# Tuning a nanobody against a zinc-ribbon protein

The target is a transposase zinc-ribbon domain-containing protein from Desulfovibrionaceae.

Target sequence: MWGSSSWKRSAQTTIPCKECKKPLTVKRSCQHVYMECSHCGKKSDIAAYLREMDDALEAFMEGVYCDRV

Starting nanobody, numbered sequentially along the chain: QVQLQESGGGLVQPGGSLRLSCAASGFTLSDYVMSWVRQAPGEGREWVSDILGKRSLRFYADSVKGRFTIARDNVKNTLYLLMDSLKSDDTAVYYCARIDYYSFPGATDRYAHWGQGTQVTVSS

Here is the predicted structure of the unmutated complex.
Amino acid sequence: MWGSSSWKRSAQTTIPCKECKKPLTVKRSCQHVYMECSHCGKKSDIAAYLREMDDALEAFMEGVYCDRV
Amino acid sequence: QVQLQESGGGLVQPGGSLRLSCAASGFTLSDYVMSWVRQAPGEGREWVSDILGKRSLRFYADSVKGRFTIARDNVKNTLYLLMDSLKSDDTAVYYCARIDYYSFPGATDRYAHWGQGTQVTVSS
């Protein structure tokens, strides 16, 4: 059950969507980490954005690895 | 054409050190999640370490943390695993792998491209 803080499952990045240029949100599901554009609704694996990694995506990935068991 | 070629394995005494190398061609290492994975005789694959992105975020399995270091030379396009304080439990074939689609360590379809592996044997 998630608590009052759901930001661990998503984070706002500065990385622009390739179509609409709005900043993407990084999210995690059960086994995967992906980028989502709230305007376009498109989802892409973070592998497509490793060249453009910003501080927010780095911090998010540190959380992902800390949460694994 | 993507190719990964591991080298640097060998026989070493407990407490010893080795440096494994993985020469990559056909792609730029820093554009991908790169991984070291090992497989001991009669066992499944065990994730060892990842390195992510141009800023070189590094992550390690608990079993190797503090003893192993993943590193990357972007000029030579070569991935390294620096292994210190080796133990008999570290005996395995070590593979470097490229991940095209991010999955958490342990996912069954995580690794898209593999090298042929290099044997590390730690024996007293």

All structures and changes in binding described here come from computation, not experiment.

## Design 1

What does F59M + Y102R do to the binder's predicted affinity for the target?

Prediction: It lowers it sharply, so the starting nanobody remains the current lead. There, binder Phe59 rests against target Glu62 and Tyr65, while binder Tyr102 nestles among target Val33, Ile46, Met61 and Tyr65. The variant has no reliable bound structure. Charged arginine probably suits that largely nonpolar patch poorly, though either mutation could contribute.

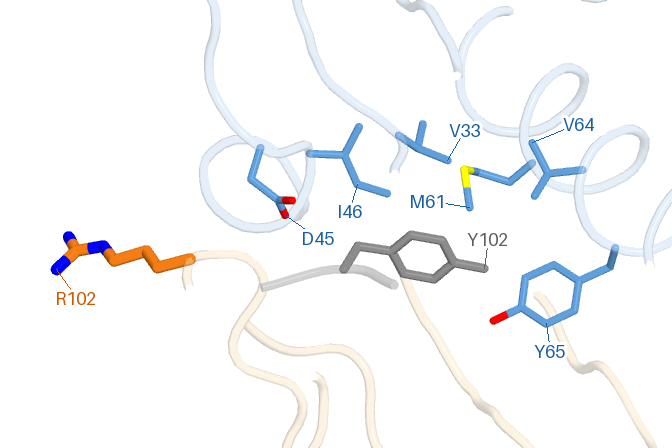
Y102R overlaid on the earlier pose, with the old side chain gray, the new one orange, and target residues including Val33, Ile46, Met61 and Tyr65 blue. Dashes in these pictures mark polar contacts in a single prediction; the text goes by what most predictions agree on, which may be fewer bonds.

## Design 2

True or false: relative to the current lead, L52N + Y101L is expected to favor binding.

Prediction: False; it strongly disfavors binding. In the current lead, binder Leu52 touches target Met61 and Tyr65, and binder Tyr101 lies against target His32 and Asp45. The variant cannot be placed with confidence, so lost hydrophobic and aromatic packing is only a plausible explanation.

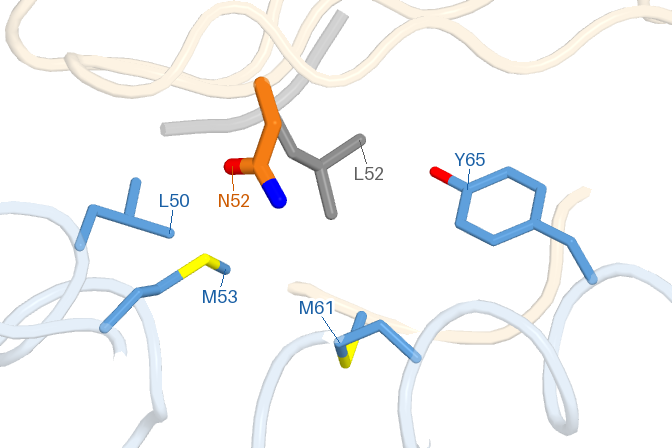
L52N with target Leu50, Met53, Met61 and Tyr65.

## Design 3

What would you expect from applying D31E + F59V to the binder?

Prediction: Expect weaker binding. Binder Asp31 forms a salt bridge with target Arg51, and glutamate keeps that charge on a longer arm. Valine offers much less surface than binder Phe59 for covering target Glu62 and Tyr65. With the new pose uncertain, neither mutation can be singled out.

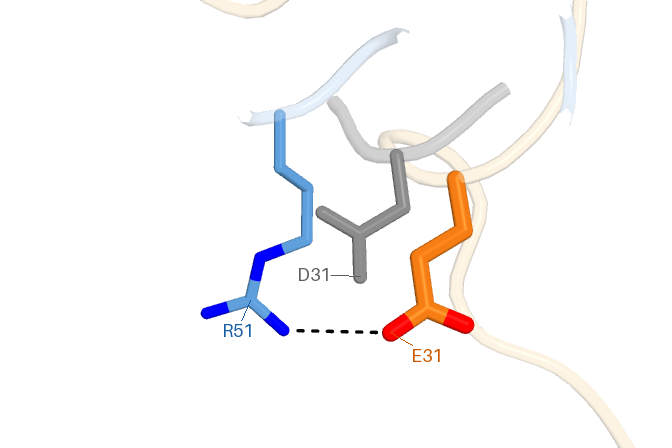
D31E with target Arg51.

## Design 4

Is Y102N a good or bad idea for predicted binding?

Prediction: A bad idea; binding drops. Binder Tyr102 hydrogen-bonds to target Tyr65 and sets its ring against the nonpolar patch. No dependable pose emerges with asparagine, but this lone mutation suggests that a small polar side chain cannot stand in for the ring.

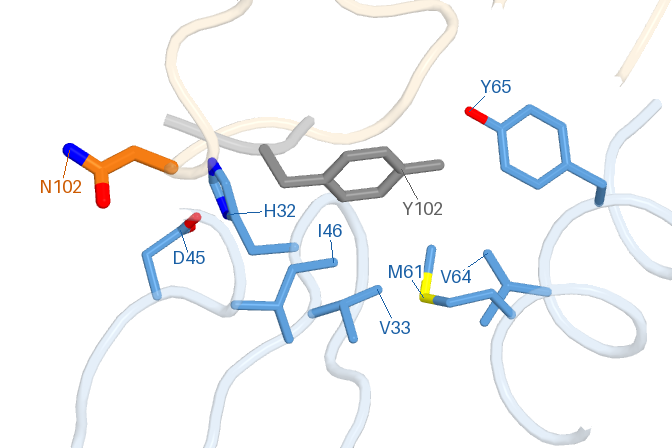
Y102N overlaid on the earlier pose, with target Val33, Ile46, Met61 and Tyr65.

## Design 5

How does F104L + A107L affect the modelled affinity?

Prediction: It raises it, and this design becomes the current lead. Binder Leu104 keeps phenylalanine's backbone hydrogen bond with target Gln31 and its packing against target Gln31 and Val64. Binder Ala107 only grazes Gln31, whereas the longer Leu107 settles against it. The gain could reflect that added contact, a better fit at 104, or both.

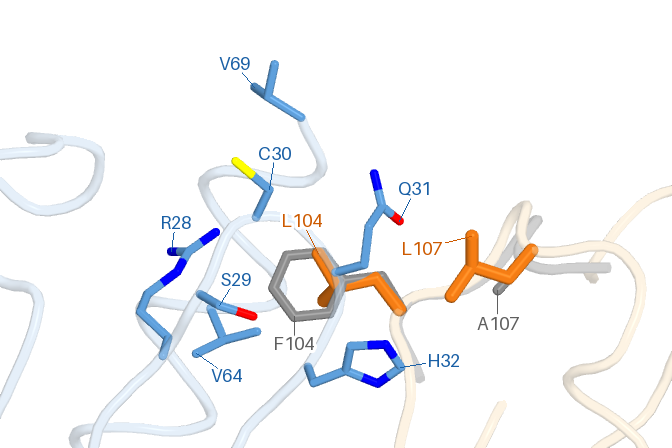
F104L + A107L with target Arg28, Gln31, His32 and Val64.

## Design 6

True or false: Y102K improves on the current lead's computed binding.

Prediction: False; it weakens binding. Binder Lys102 makes backbone hydrogen bonds with target Val33 and Asp45 and still touches Ile46, but it gives up tyrosine's packing against target Val33, Met61 and Tyr65. A slender, charged chain appears to fill this site less well than a ring.

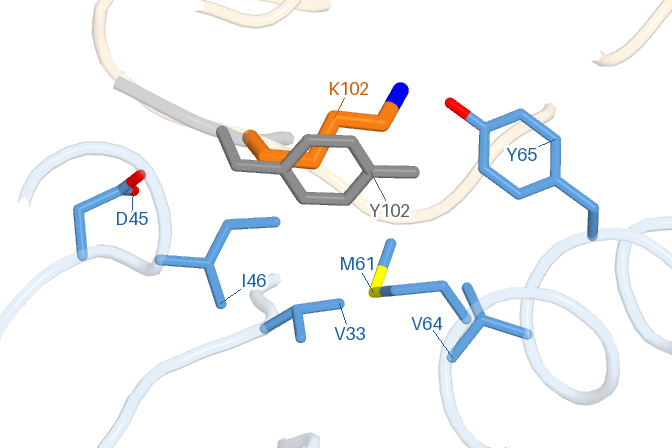
Y102K with target Val33, Asp45, Ile46, Met61 and Tyr65.

## Design 7

What should you expect if the binder carries D50F + L57R?

Prediction: Expect much weaker binding. Binder Asp50 hydrogen-bonds to target Tyr65, which a phenylalanine side chain cannot do in the same way. Binder Leu57 leans on target Met53 and Glu58. Arginine might seem a natural partner for that glutamate, but no trustworthy pose supports the pairing.

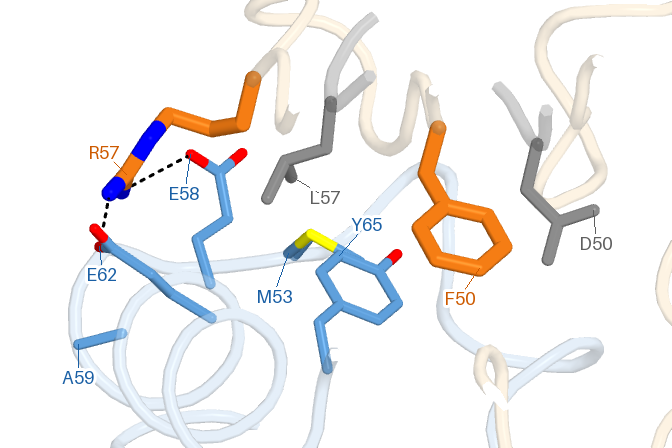
D50F + L57R with target Met53, Glu58, Glu62 and Tyr65.

## Design 8

D50V + L57Y: good idea or bad for modelled binding?

Prediction: Bad; binding falls steeply. Valine also removes binder Asp50's hydrogen bond to target Tyr65, while tyrosine adds bulk where binder Leu57 meets target Met53 and Glu58. The bound arrangement is again unclear, and the cost could come from either position.

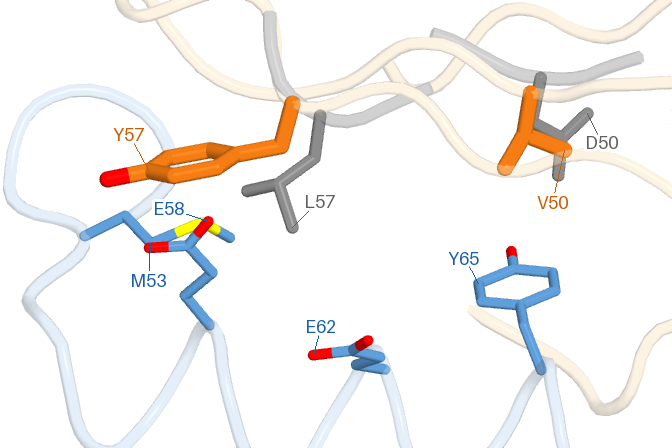
D50V + L57Y with target Met53, Glu58, Glu62 and Tyr65.

## Design 9

What does Y102F do to predicted affinity?

Prediction: It raises it, and Phe102 joins the current lead. Removing the hydroxyl sacrifices a hydrogen bond to target Tyr65, yet the ring keeps its packing and also reaches target Val64. Backbone hydrogen bonds with target His32 and Asp45 persist, and binder Pro105 gains contact with target Arg68. The site seems to value the ring itself, and the hydroxyl may not repay the cost of leaving water.

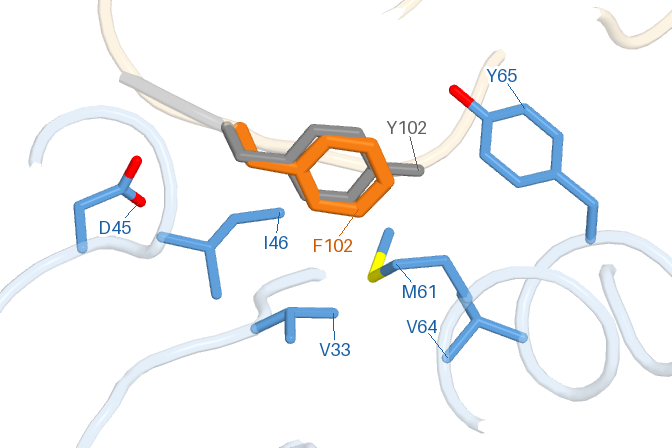
Y102F with target Val33, Ile46, Met61, Val64 and Tyr65.

## Design 10

True or false: compared with the current lead, K54P is predicted to favor binding.

Prediction: True, and the mutation is carried forward. Binder Lys54 hardly reaches target Leu50, whereas Pro54 rests against target Arg51. The binder's own Val33 also comes to lie against target Leu50. Proline may help by stiffening the CDR2 loop and removing a positive charge from the neighborhood of Arg51.

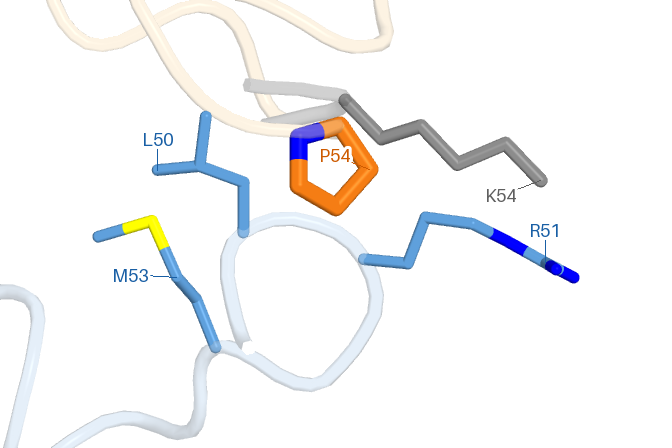
K54P with target Leu50, Arg51 and Met53.

## Design 11

What would you expect F59N to do?

Prediction: Expect far weaker binding. Binder Phe59 spans Met61, Glu62 and Tyr65 on a target helix, but Asn59 reaches only Tyr65. Binder Pro54 also loses touch with target Arg51. Since this mutation comes alone, it points to a need for broad nonpolar surface at 59.

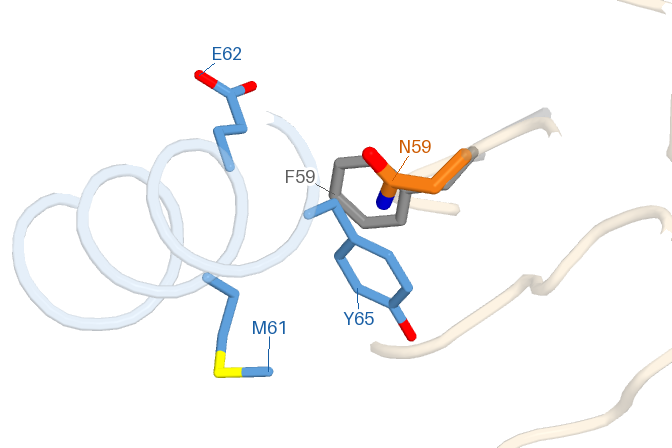
F59N with target Met61, Glu62 and Tyr65.

## Design 12

Is F102D + L104F a good or bad move for computed binding?

Prediction: A bad one; binding drops sharply. Binder Asp102 keeps a backbone hydrogen bond with target Asp45 but none of the ring's packing. Binder Phe104 touches target Gln31 and His32, losing leucine's backbone bond to Gln31 and its contacts with target Val64 and Arg68. A charge beside the nonpolar patch is probably costly, though both mutations may matter.

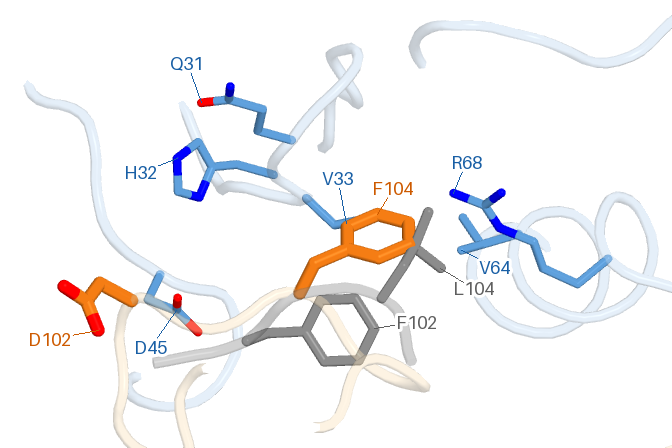
F102D + L104F, the old binder overlaid on the new pose, with target Gln31, His32, Asp45, Val64 and Arg68.

## Design 13

How does L104S change the expected affinity?

Prediction: It lowers it. Binder Ser104 preserves the backbone hydrogen bond with target Gln31 but loses leucine's packing against target Gln31, Val64 and Arg68. That suggests the side chain makes a contribution of its own, which small, polar serine cannot supply.

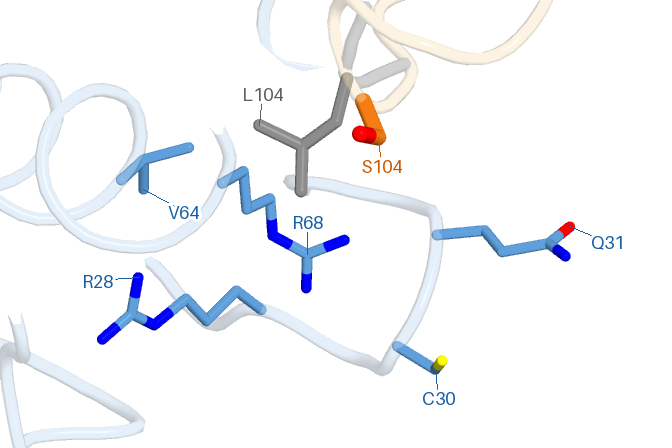
L104S with target Gln31, Val64 and Arg68.

## Design 14

True or false: R55S + L104N strengthens modelled binding relative to the current lead.

Prediction: False; it weakens it greatly. Binder Arg55 forms salt bridges with target Asp55 and Glu58, while Ser55 merely brushes target Leu50 and Met53. Binder Asn104, like serine, keeps only the backbone bond with target Gln31. The loss of charge pairing probably compounds the loss of packing.

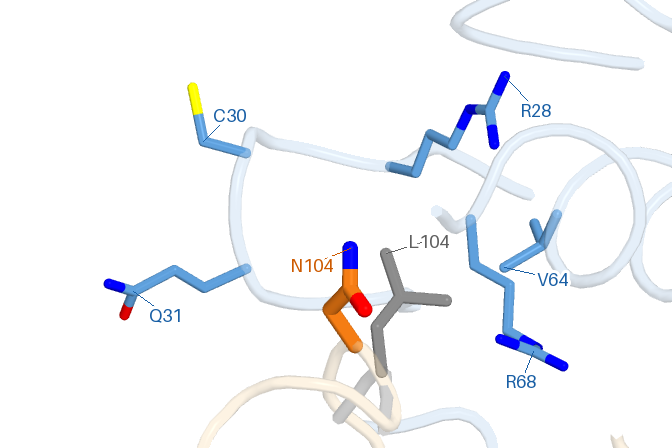
L104N with target Gln31, Val64 and Arg68.

## Design 15

What would you expect with L52M + L107A in the binder?

Prediction: Expect stronger binding; this design takes over as the current lead. Binder Leu52 by now touches only target Leu50, whereas Met52 reaches target Met53, Met61 and Tyr65. Binder Ala107 still meets target Gln31, and binder Arg110 gains a hydrogen bond to target Tyr65, although binder Phe102 leaves target Val64. Methionine's flexible reach is a plausible cause, but its effect is not isolated.

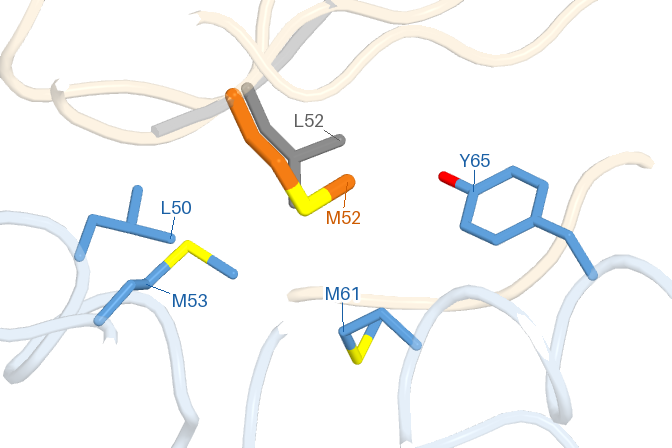
L52M with target Leu50, Met53, Met61 and Tyr65.

## Design 16

P54D + P105M: good idea or bad for predicted binding?

Prediction: Bad; binding declines. Binder Asp54 stays against target Arg51 and adds a backbone hydrogen bond with target Leu50. However, binder Met105 loses proline's hold on target Tyr65 and Arg68, and neighboring Leu104 slips off target Val64 and Arg68. Pro105 may help shape the CDR3 loop, and these losses seem to outweigh the gains.

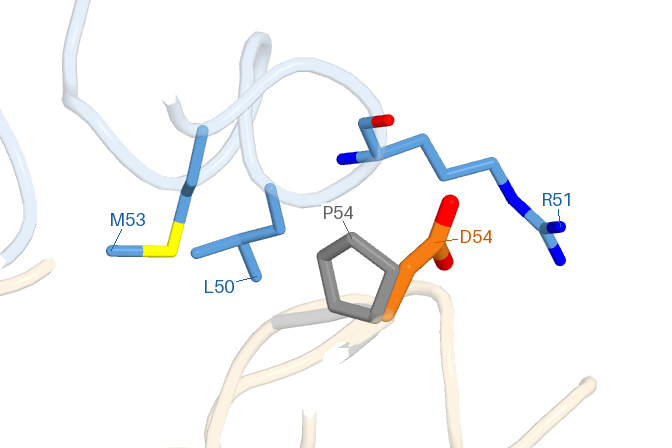
P54D with target Leu50, Arg51 and Met53.

## Design 17

What does D50L + R55K do to computed affinity?

Prediction: It lowers it greatly. Binder Leu50 still touches target Tyr65 but lacks aspartate's hydrogen bond. Binder Lys55 keeps the salt bridge with target Asp55 but only rests against target Glu58. Binder Phe102 also loses its backbone bond with target His32. Retaining size or charge apparently falls short here, though the two mutations' shares are unknown.

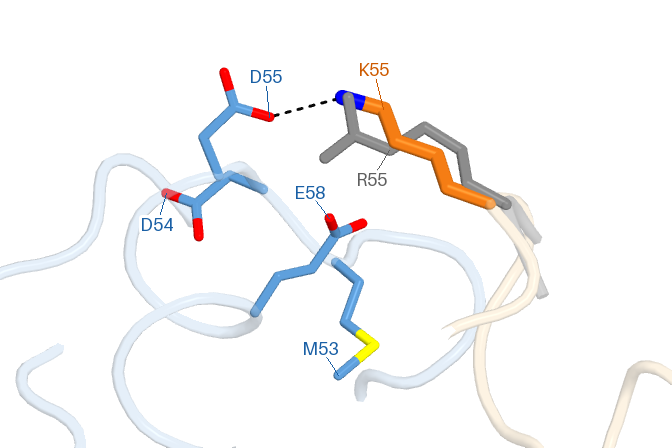
R55K with target Met53, Asp54, Asp55 and Glu58.

## Design 18

True or false: S30D + L104D is expected to bind better than the current lead.

Prediction: False; it binds less well. Binder Ser30 has no lasting partner, whereas Asp30 forms a salt bridge with target Arg51. Binder Asp104 forms one with target Arg28 and stays on Gln31, but abandons leucine's contacts with target Val64 and Arg68. New charge pairs may not make up for lost packing and the cost of shedding water.

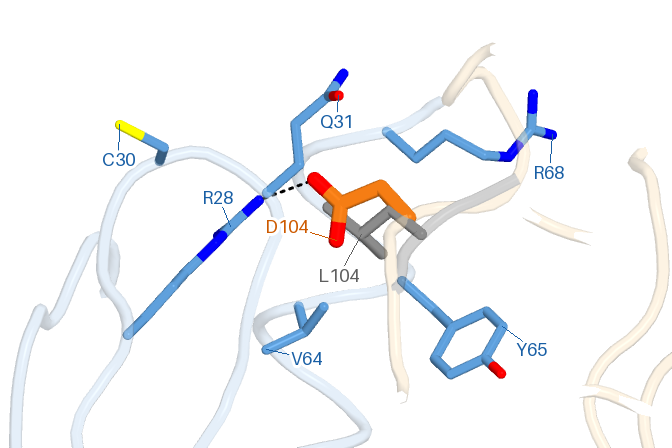
L104D with target Arg28, Gln31, Val64 and Arg68.

## Design 19

What should you expect from Y101K + L104W?

Prediction: Expect weaker binding, leaving the current lead unchanged. Binder Tyr101 lies against target Asp45, which Lys101 scarcely reaches despite its opposite charge. Binder Trp104 extends leucine's packing to target Cys30 and His32 but loses the backbone hydrogen bond with target Gln31. Its bulk may displace the loop, though either mutation could be responsible.

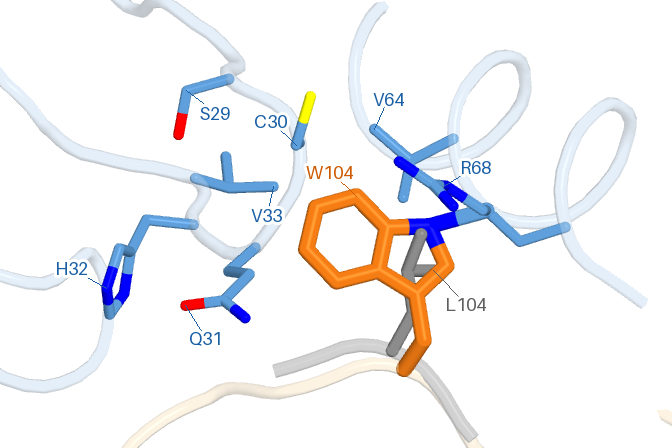
L104W with target Cys30, Gln31, His32, Val64 and Arg68.

## The best design overall

Design 15 ranks highest, with far better predicted binding than the start and a confidently modelled interface. It differs from the start by L52M + K54P + Y102F + F104L, since position 107 returns to alanine.

Final sequence: QVQLQESGGGLVQPGGSLRLSCAASGFTLSDYVMSWVRQAPGEGREWVSDIMGPRSLRFYADSVKGRFTIARDNVKNTLYLLMDSLKSDDTAVYYCARIDYFSLPGATDRYAHWGQGTQVTVSS

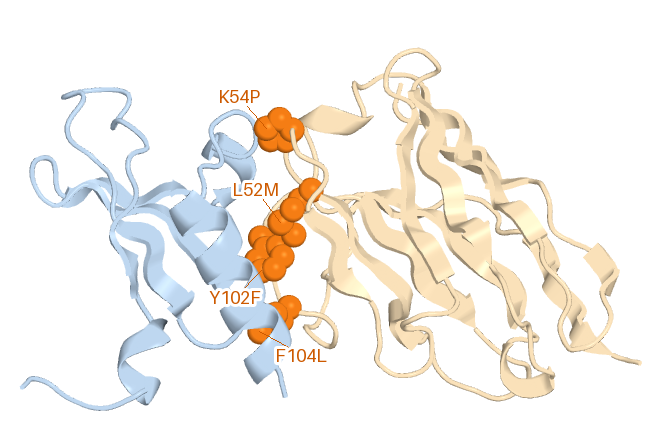
The whole final complex, with the target pale blue, the binder pale orange and side chains that differ from the start as orange spheres.

## What does this target want from a binder?

The predictions favor nonpolar side chains around target Met61, Val64 and Tyr65. In the binder's CDR3, that means phenylalanine at 102 and a medium-sized hydrophobic residue at 104, where leucine combines packing with a backbone hydrogen bond to target Gln31. In CDR2, they favor a broad ring at 59 and proline at 54, beside target Arg51.

Evidence from paired mutations is less direct, but it supports binder Met52, Leu57, Tyr101 and Pro105 for packing, Asp50 for its hydrogen bond to target Tyr65, and Arg55 for its salt bridges with target Asp55 and Glu58.

The predictions argue against charged or small polar side chains at binder positions 102 and 104, shrinking 59, and probably nonpolar replacements for Asp50. An added salt bridge or hydrogen bond is no assurance of better predicted binding when nonpolar packing is lost along the way.